# Side-chain replacements in a nanobody against a DUF2604 protein

An arginine projects from a strand of the target, a DUF2604 domain-containing protein from Nitrososphaeria, and meets acidic, amide and aromatic side chains of the starting nanobody. Neighboring strands, a helix and several loops complete the site. Every structure and binding outcome described here comes from computation rather than experiment.

Target sequence: MSSQSSNQDTRGNTPRFQVIFVIQGREFPVTVNANQAIRGAVQQALHDSGNQGSADGWQLRTEDGHLLDLQQSFESQGITSTVKLFLSKGAGRGG

Starting nanobody: EVQLLESGGGLVQPGGSLRLSCAASGRTSIISAMAWFRQAPGKERELVSEIYNAGFSYYADSVKGRFTISRDNSKNTLYLQMNSLKPEDTAVYYCNAVRDTLTGIIDYWGQGTLVTVSS

Structure prediction before any mutation:
């Protein structure tokens, strides 16, 4: 638990967690909910990294190399807690 | 520092509508997402809806189709349109803003606005 202050007012569980998207060696954290589709979070990370356009043509992989389907939710693909995911352009370098 | 101020709560009959507002001020450029949470008596605070800077939104299953989150970036104001209200929607509604950092999530909270749905 790196931050503490705002969480002291609750005993509740929040369904949110953080995905850290790695894009060309840089890290971009995005808060997500487990049952949201992955595509939206990817588009947010691309926006934060200065890449324009849609997530089309980008591939998202786990650290061990499993390709994720951006149209499915995080939880449907086993992602339910804070994790680093790797985003790369499918045919070559980003752009 | 980010300050959040909610308004728009009140007493409404089942089936009615309310619109909540949350004005954000201070260093709003560090906010990556804004959200509405709610807490009913004796229950844990729960996420109702969230909207990101890039514009996509999330809704809890219990409010899908009835609630709409929106954001006016020019006014740094978050809205929650609540339609077809039910007694189980009775809660204190909290505005939340999130700063994503590499070491975790930093939350900013408003003071809350009470919504009571009662016949």
């Amino acid at each position: 638990m790196s931050s503490q202050s705002s969480n002291q007012d609750t005993r509740g569980n929040t369904p949110r967690f953080q995905v850290i998207f790695v894009i060309q060696g840089r890290e971009f954290p995005v808060t997500v909910n487990a049952n949201q589709a992955i595509r939206g979070a990817v588009q947010q990370a691309l926006h934060d990294s200065g890449n324009q356009g849609s997530a089309d043509g980008w591939q998202l992989r786990t650290e061990d190399g499993h390709l994720l389907d951006l149209q499915q939710s995080f939880e449907s693909q086993g992602i339910t807690s804070t994790v680093k995911l790797f985003l790369s352009k499918g045919a070559g370098r980003g752009g | 520092e980010v300050q959040l101020l909610e308004s728009g709560g009140g007493l409404v009959q089942p089936g009615g509508s309310l619109r909540l507002s949350c004005a954000a001020s201070g260093r709003t450029s560090i906010i990556s997402a804004m959200a509405w949470f709610r807490q009913a008596p004796g229950k844990e605070r729960e996420l109702v809806s969230e909207i990101y800077n890039a514009g996509f939104s999330y809704y809890a299953d219990s409010v899908k189709g009835r609630f709409t989150i929106s954001r006016d970036n020019s006014k740094n104001t978050l809205y929650l349109q609540m339609n077809s209200l039910k007694p189980e929607d009775t809660a204190v509604y909290y505005c939340n803003a999130v700063r994503d950092t590499l070491t975790g999530i930093i939350d900013y909270w408003g003071q809350g606005t009470l919504v009571t749905v009662s016949s």

Numbering is sequential along each chain and follows no antibody scheme. Each mutant is compared with the parent, the best design up to that point. Replacements are always in the nanobody.

## Y52W

Y52 in CDR2 lies against target T31 and hydrogen-bonds to its backbone and to target Q36. In the prediction, the Y52W mutant looks like an improvement, and it becomes the parent.

W52 keeps the backbone bond and now packs against target Q36 and Q44. The indole probably helps by retaining a hydrogen-bond donor while extending a broader surface toward the helix.

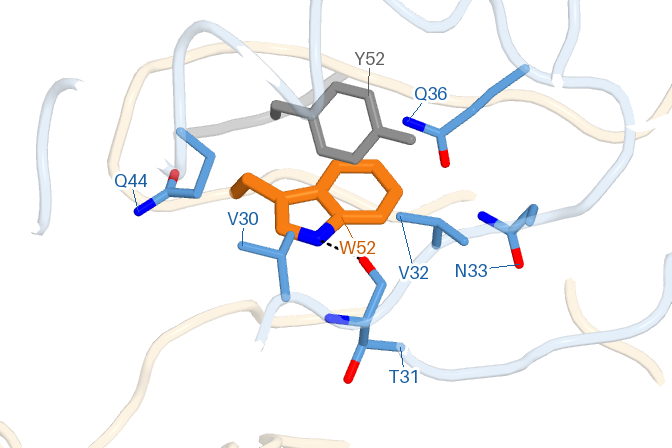
Y52W, with the old side chain in gray, the new one in orange, and target residues including T31, Q36 and Q44 in blue. Here and below, any dashes link polar atoms that lie close in one sampled model; some don't hold up in repeat predictions, and the text doesn't count them.

## V98Q and I105H

In CDR3, V98 grazes target R16 and T31, while I105 rests on target Q18 and T31. The expected effect of V98Q with I105H is that binding gets neither stronger nor weaker, so the parent stays.

Q98 hydrogen-bonds to target R16 and H105 to target T31, but the arginine loses its bonds to nanobody N96 and D107. The new polar contacts seem merely to offset the lost ones.

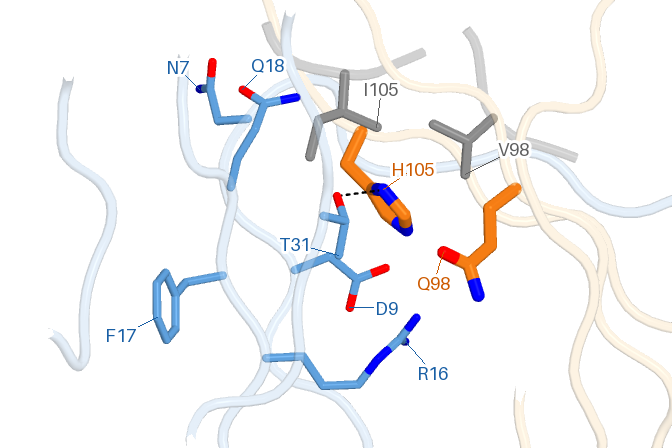
V98Q and I105H with target R16, Q18 and T31.

## N96W

N96 in CDR3 hydrogen-bonds to target R16. If we introduce N96W, the model shows looser binding, and the replacement is dropped.

W96 packs against target R16 and T31, and the nanobody shifts, rearranging its contacts along the helix. The ring apparently needs more room and does not repay the lost hydrogen bond.

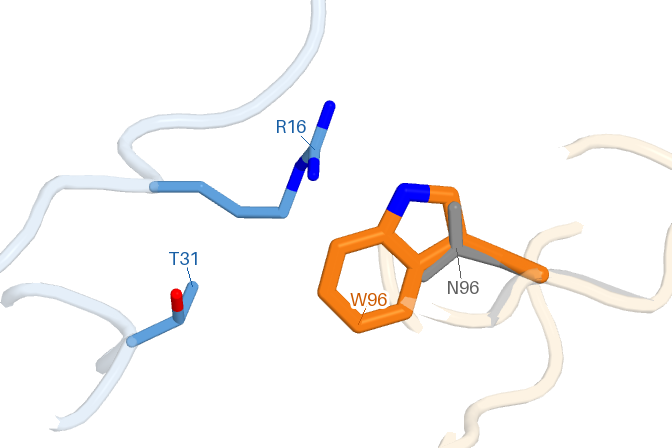
N96W with target R16 and T31, the parent overlaid on the mutant's pose.

## S57T and D107F

S57 in CDR2 has no lasting target contact, whereas D107 in CDR3 forms a salt bridge with target R16. With S57T and D107F, predicted binding rises, and both are carried forward.

F107 lies against target D9 and R16, T57 remains off the interface, and nanobody E50 loses a hydrogen bond to target N33. An aromatic face may suit this side of the arginine better than a carboxylate, which is costly to strip of water, although neither replacement is tested alone.

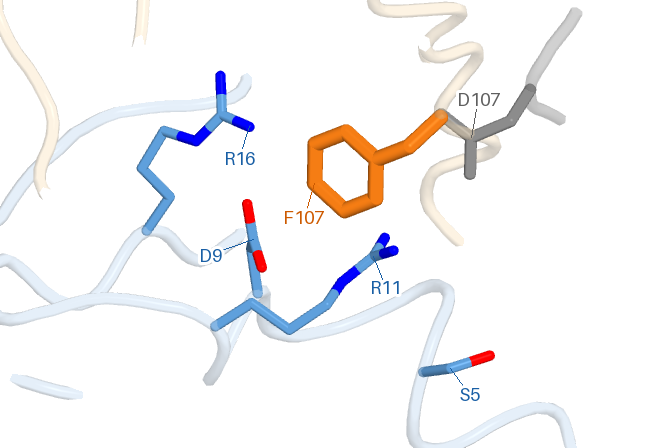
D107F with target S5, D9, R11 and R16.

## G104W

G104 in CDR3 hydrogen-bonds through its backbone to target Q18. As modelled, the G104W mutant looks like a long step backward and is discarded.

No reliable placement of the nanobody emerges. Glycine may permit a loop shape or close approach that a large side chain prevents.

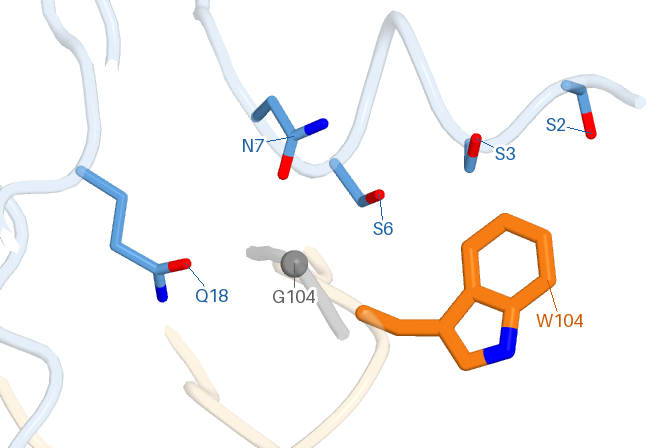
G104W overlaid on the parent's pose, with target S6, N7 and Q18.

## A54K and F56Q

In CDR2, A54 touches target Q44 and H47 and bonds to that glutamine through its backbone, while F56 covers target G40. The computed effect of A54K with F56Q is that binding gets much weaker, and neither is kept.

The arrangement of the complex is uncertain. Flexible polar chains may fit this helix less well than a methyl group and a flat ring, but their effects cannot be separated.

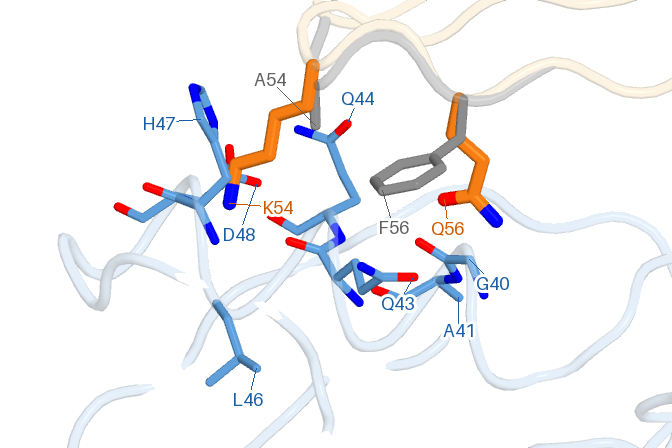
A54K and F56Q overlaid on the parent's pose, with target G40, Q44 and H47.

## F56R

F56 lies over target G40, where the absence of a side chain exposes the helix backbone. If we introduce F56R alone, we see far looser predicted binding, and the parent stands.

The mutant finds no convincing binding mode. A phenyl ring plausibly covers this flat patch in a way that a charged, mobile chain cannot.

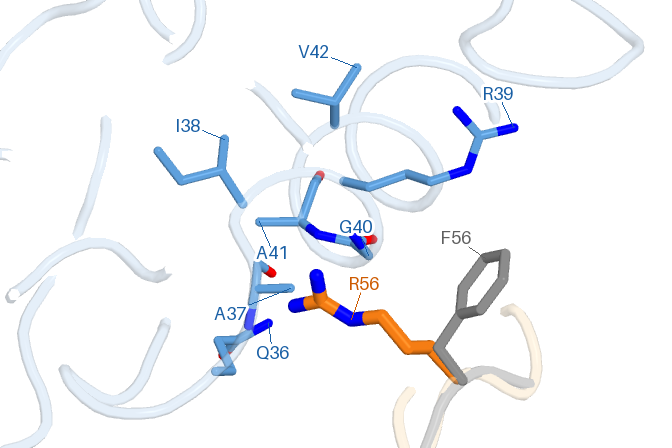
F56R overlaid on the parent's pose, with target Q36, R39 and G40.

## N53H and D100Y

The backbone of N53 in CDR2 bonds to target Q44. D100 in CDR3 hydrogen-bonds to target Q18 and T31, including the threonine's backbone, and packs along target P29 to T31. With N53H and D100Y, modelled binding drops sharply, and the pair is set aside.

The new contacts cannot be assigned. Losing the aspartate's hydrogen bonds is a likely cause, though H53 may contribute.

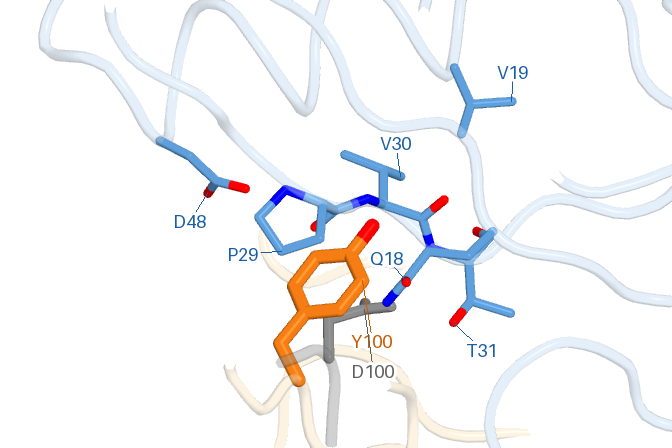
D100Y overlaid on the parent's pose, with target Q18, P29, V30 and T31.

## Y58W

Y58 in CDR2 sits against the target loop residues N33, N35 and Q36. The Y58W mutant looks like a gain in the model and becomes the parent.

W58 keeps those contacts and reaches target T14. Nanobody L47 now meets target R16, and nanobody E50 regains its bond to target N33. The larger ring probably fills this edge of the interface more completely.

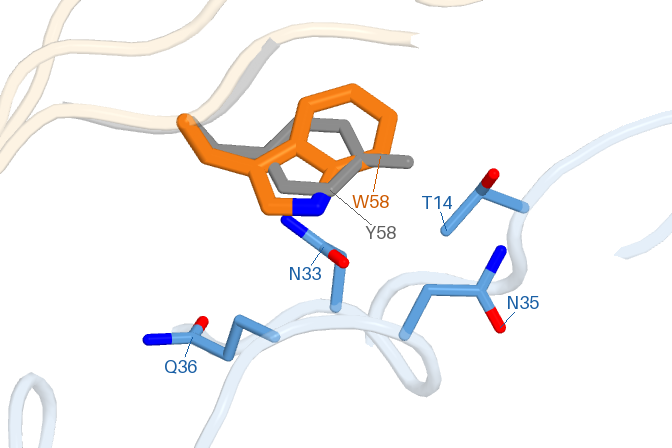
Y58W with target T14, N33, N35 and Q36.

## Y108W

Y108 in CDR3 rests on target S3, near the amino terminus. The predicted effect of Y108W is that binding gets weaker, so tyrosine stays.

W108 makes no persistent target contact. Nanobody V98 loses its packing against target T31, although nanobody F56 gains contact with target Q44. Extra ring area seems to find no useful surface here.

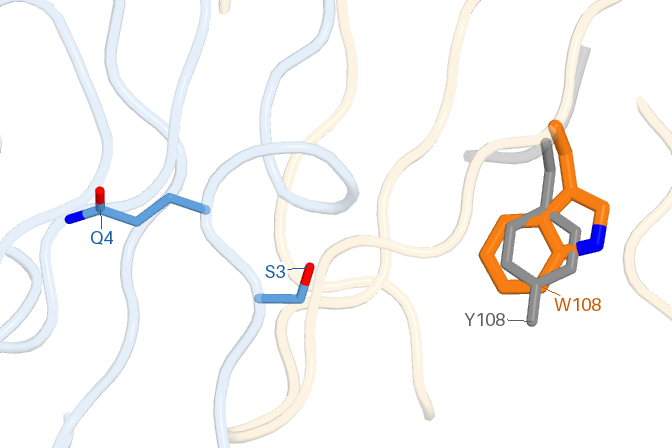
Y108W with target S3 and Q4.

## A33S, I105V and I106V

A33 in CDR1 has no stable target contact. In CDR3, I105 packs against target F17, Q18 and T31, and I106 brushes target S5. If we introduce A33S, I105V and I106V, the model gives tighter binding, and all three enter the parent.

S33 stays off the interface, V105 only skims target Q18 and T31, and V106 lightly meets target S3 and Q4. These contacts do not explain the gain, and no single replacement can be credited.

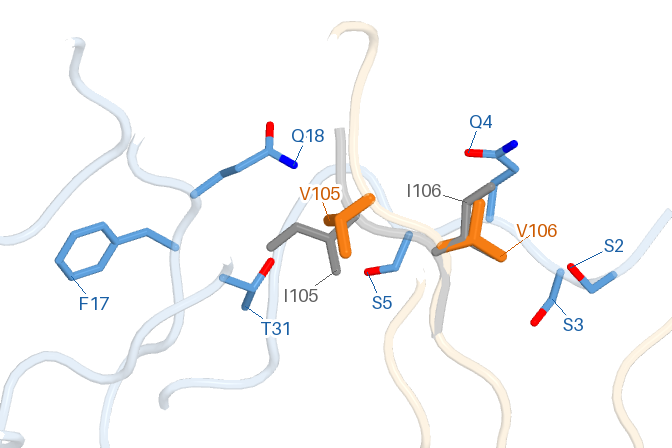
I105V and I106V with target S3, S5, F17, Q18 and T31.

## N53S, D100A and G104Y

The backbones of N53 and G104 bond to target Q44 and Q18, respectively, and D100 links target Q18 and T31. With N53S, D100A and G104Y, computed binding falls steeply, and none is retained.

S53 hydrogen-bonds to target Q44, but A100 and Y104 make only glancing contact with the strands. The loss of the CDR3 hydrogen bonds probably matters most, although the replacements are not separated.

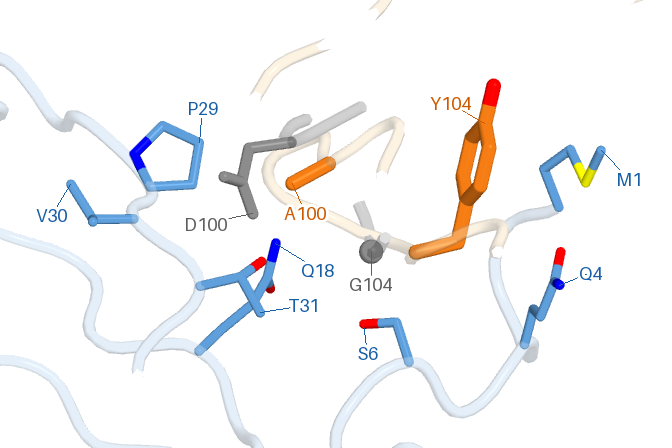
D100A and G104Y with target Q18, P29 and T31.

## A35W, F56Y and D100S

A35 in CDR1 just reaches target R16, F56 covers target G40, and D100 bonds to target Q18 and T31. The mutant combining A35W, F56Y and D100S looks like a major setback in the prediction and is not kept.

Its position on the target is unresolved. Crowding near the arginine, an added hydroxyl at the helix or loss of the carboxylate could each be responsible.

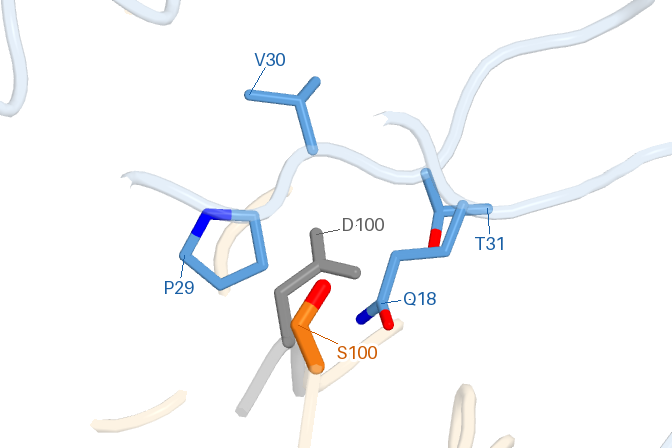
D100S overlaid on the parent's pose, with target Q18, P29, V30 and T31.

## N96K

The neutral amide of N96 hydrogen-bonds to target R16. The expected effect of N96K is that binding gets far weaker, leaving the parent unchanged.

No dependable complex is obtained. Lysine cannot accept the arginine's hydrogen bond and probably adds charge repulsion.

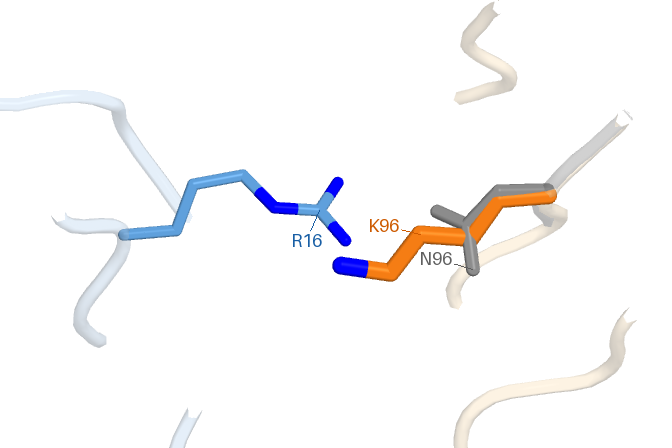
N96K overlaid on the parent's pose, with target R16.

## Y108D

In the current parent, Y108 only grazes target S2. If we introduce Y108D, we see looser modelled binding, and tyrosine is retained.

D108 brushes target S3, and nanobody F107 gains contact with target T31, which does little to explain the loss. Since tryptophan also fares worse, tyrosine may help support the base of CDR3.

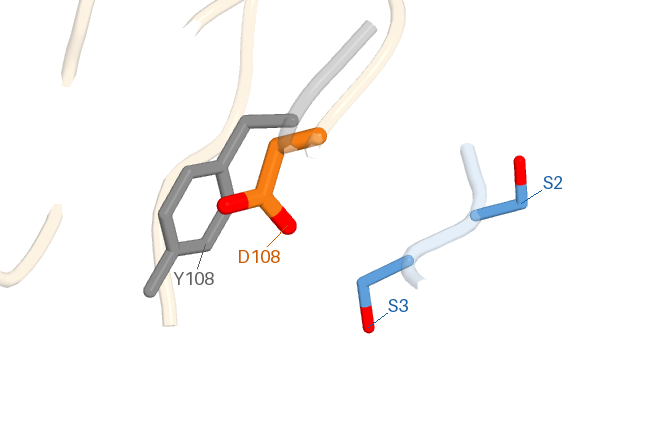
Y108D with target S2 and S3.

## E50Y

E50 in CDR2 forms a salt bridge with target R16 and a hydrogen bond with target N33. With E50Y, predicted binding drops greatly, and the replacement is rejected.

The mutant cannot be placed with confidence. Tyrosine removes the arginine's remaining salt bridge to the nanobody and may also crowd the site.

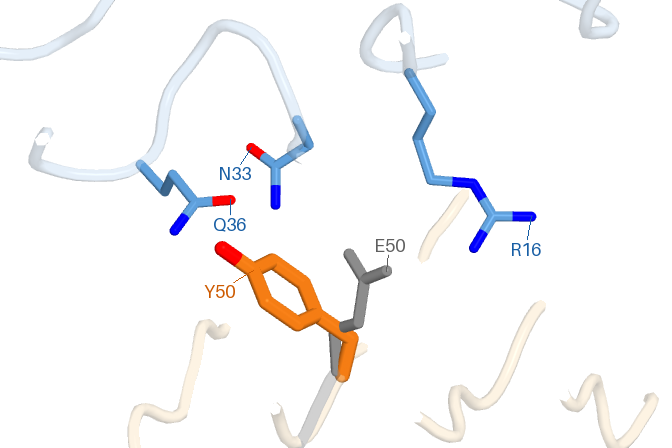
E50Y overlaid on the parent's pose, with target R16, N33 and Q36.

## F56Q and N96R

F56 lies on target G40, and N96 bonds to target R16. As computed, the mutant carrying F56Q and N96R looks like a large step backward, and the parent stays.

No well-defined interface results. Earlier single replacements at both positions suggest that losing the ring and placing a positive charge beside the target arginine could each contribute.

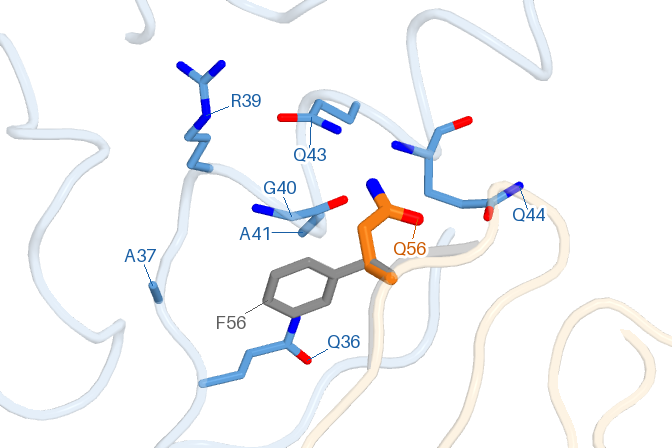
F56Q overlaid on the parent's pose, with target Q36, G40 and Q44.

## The final design and the target's preferences

The best design carries A33S, Y52W, S57T, Y58W, I105V, I106V and D107F. It is predicted to bind far better than the starting nanobody, and its interface is modelled with confidence.

Final sequence: EVQLLESGGGLVQPGGSLRLSCAASGRTSIISSMAWFRQAPGKERELVSEIWNAGFTWYADSVKGRFTISRDNSKNTLYLQMNSLKPEDTAVYYCNAVRDTLTGVVFYWGQGTLVTVSS

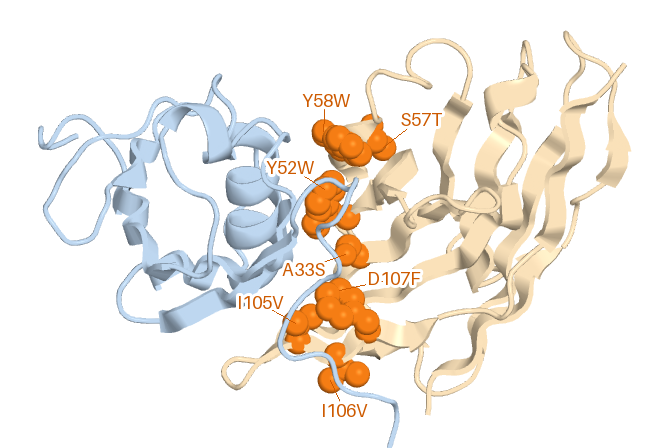
The final complex, with the target in pale blue, the nanobody in pale orange, and side chains that differ from the start as orange spheres.

Around target R16, the predictions favor an acid at nanobody position 50 and a small neutral hydrogen-bond acceptor at 96, with packing from nanobody F37, L47 and F107. The salt bridge from position 107 appears dispensable. At target Q18 and T31, they favor nanobody G104 and D100, although the aspartate is only ever replaced alongside other residues.

Toward the target helix and the loop before it, the predictions favor tryptophan at nanobody positions 52 and 58, phenylalanine at 56 over target G40 and, less certainly, a small residue at 54. They also prefer tyrosine at 108 despite its sparse contacts.

The changes to avoid, by these predictions, are positive charge at nanobody positions 56 and 96 and bulky rings at 50, 96 and 104. Enlarging a ring appears most useful where an aromatic residue already lies against the folded body of the target.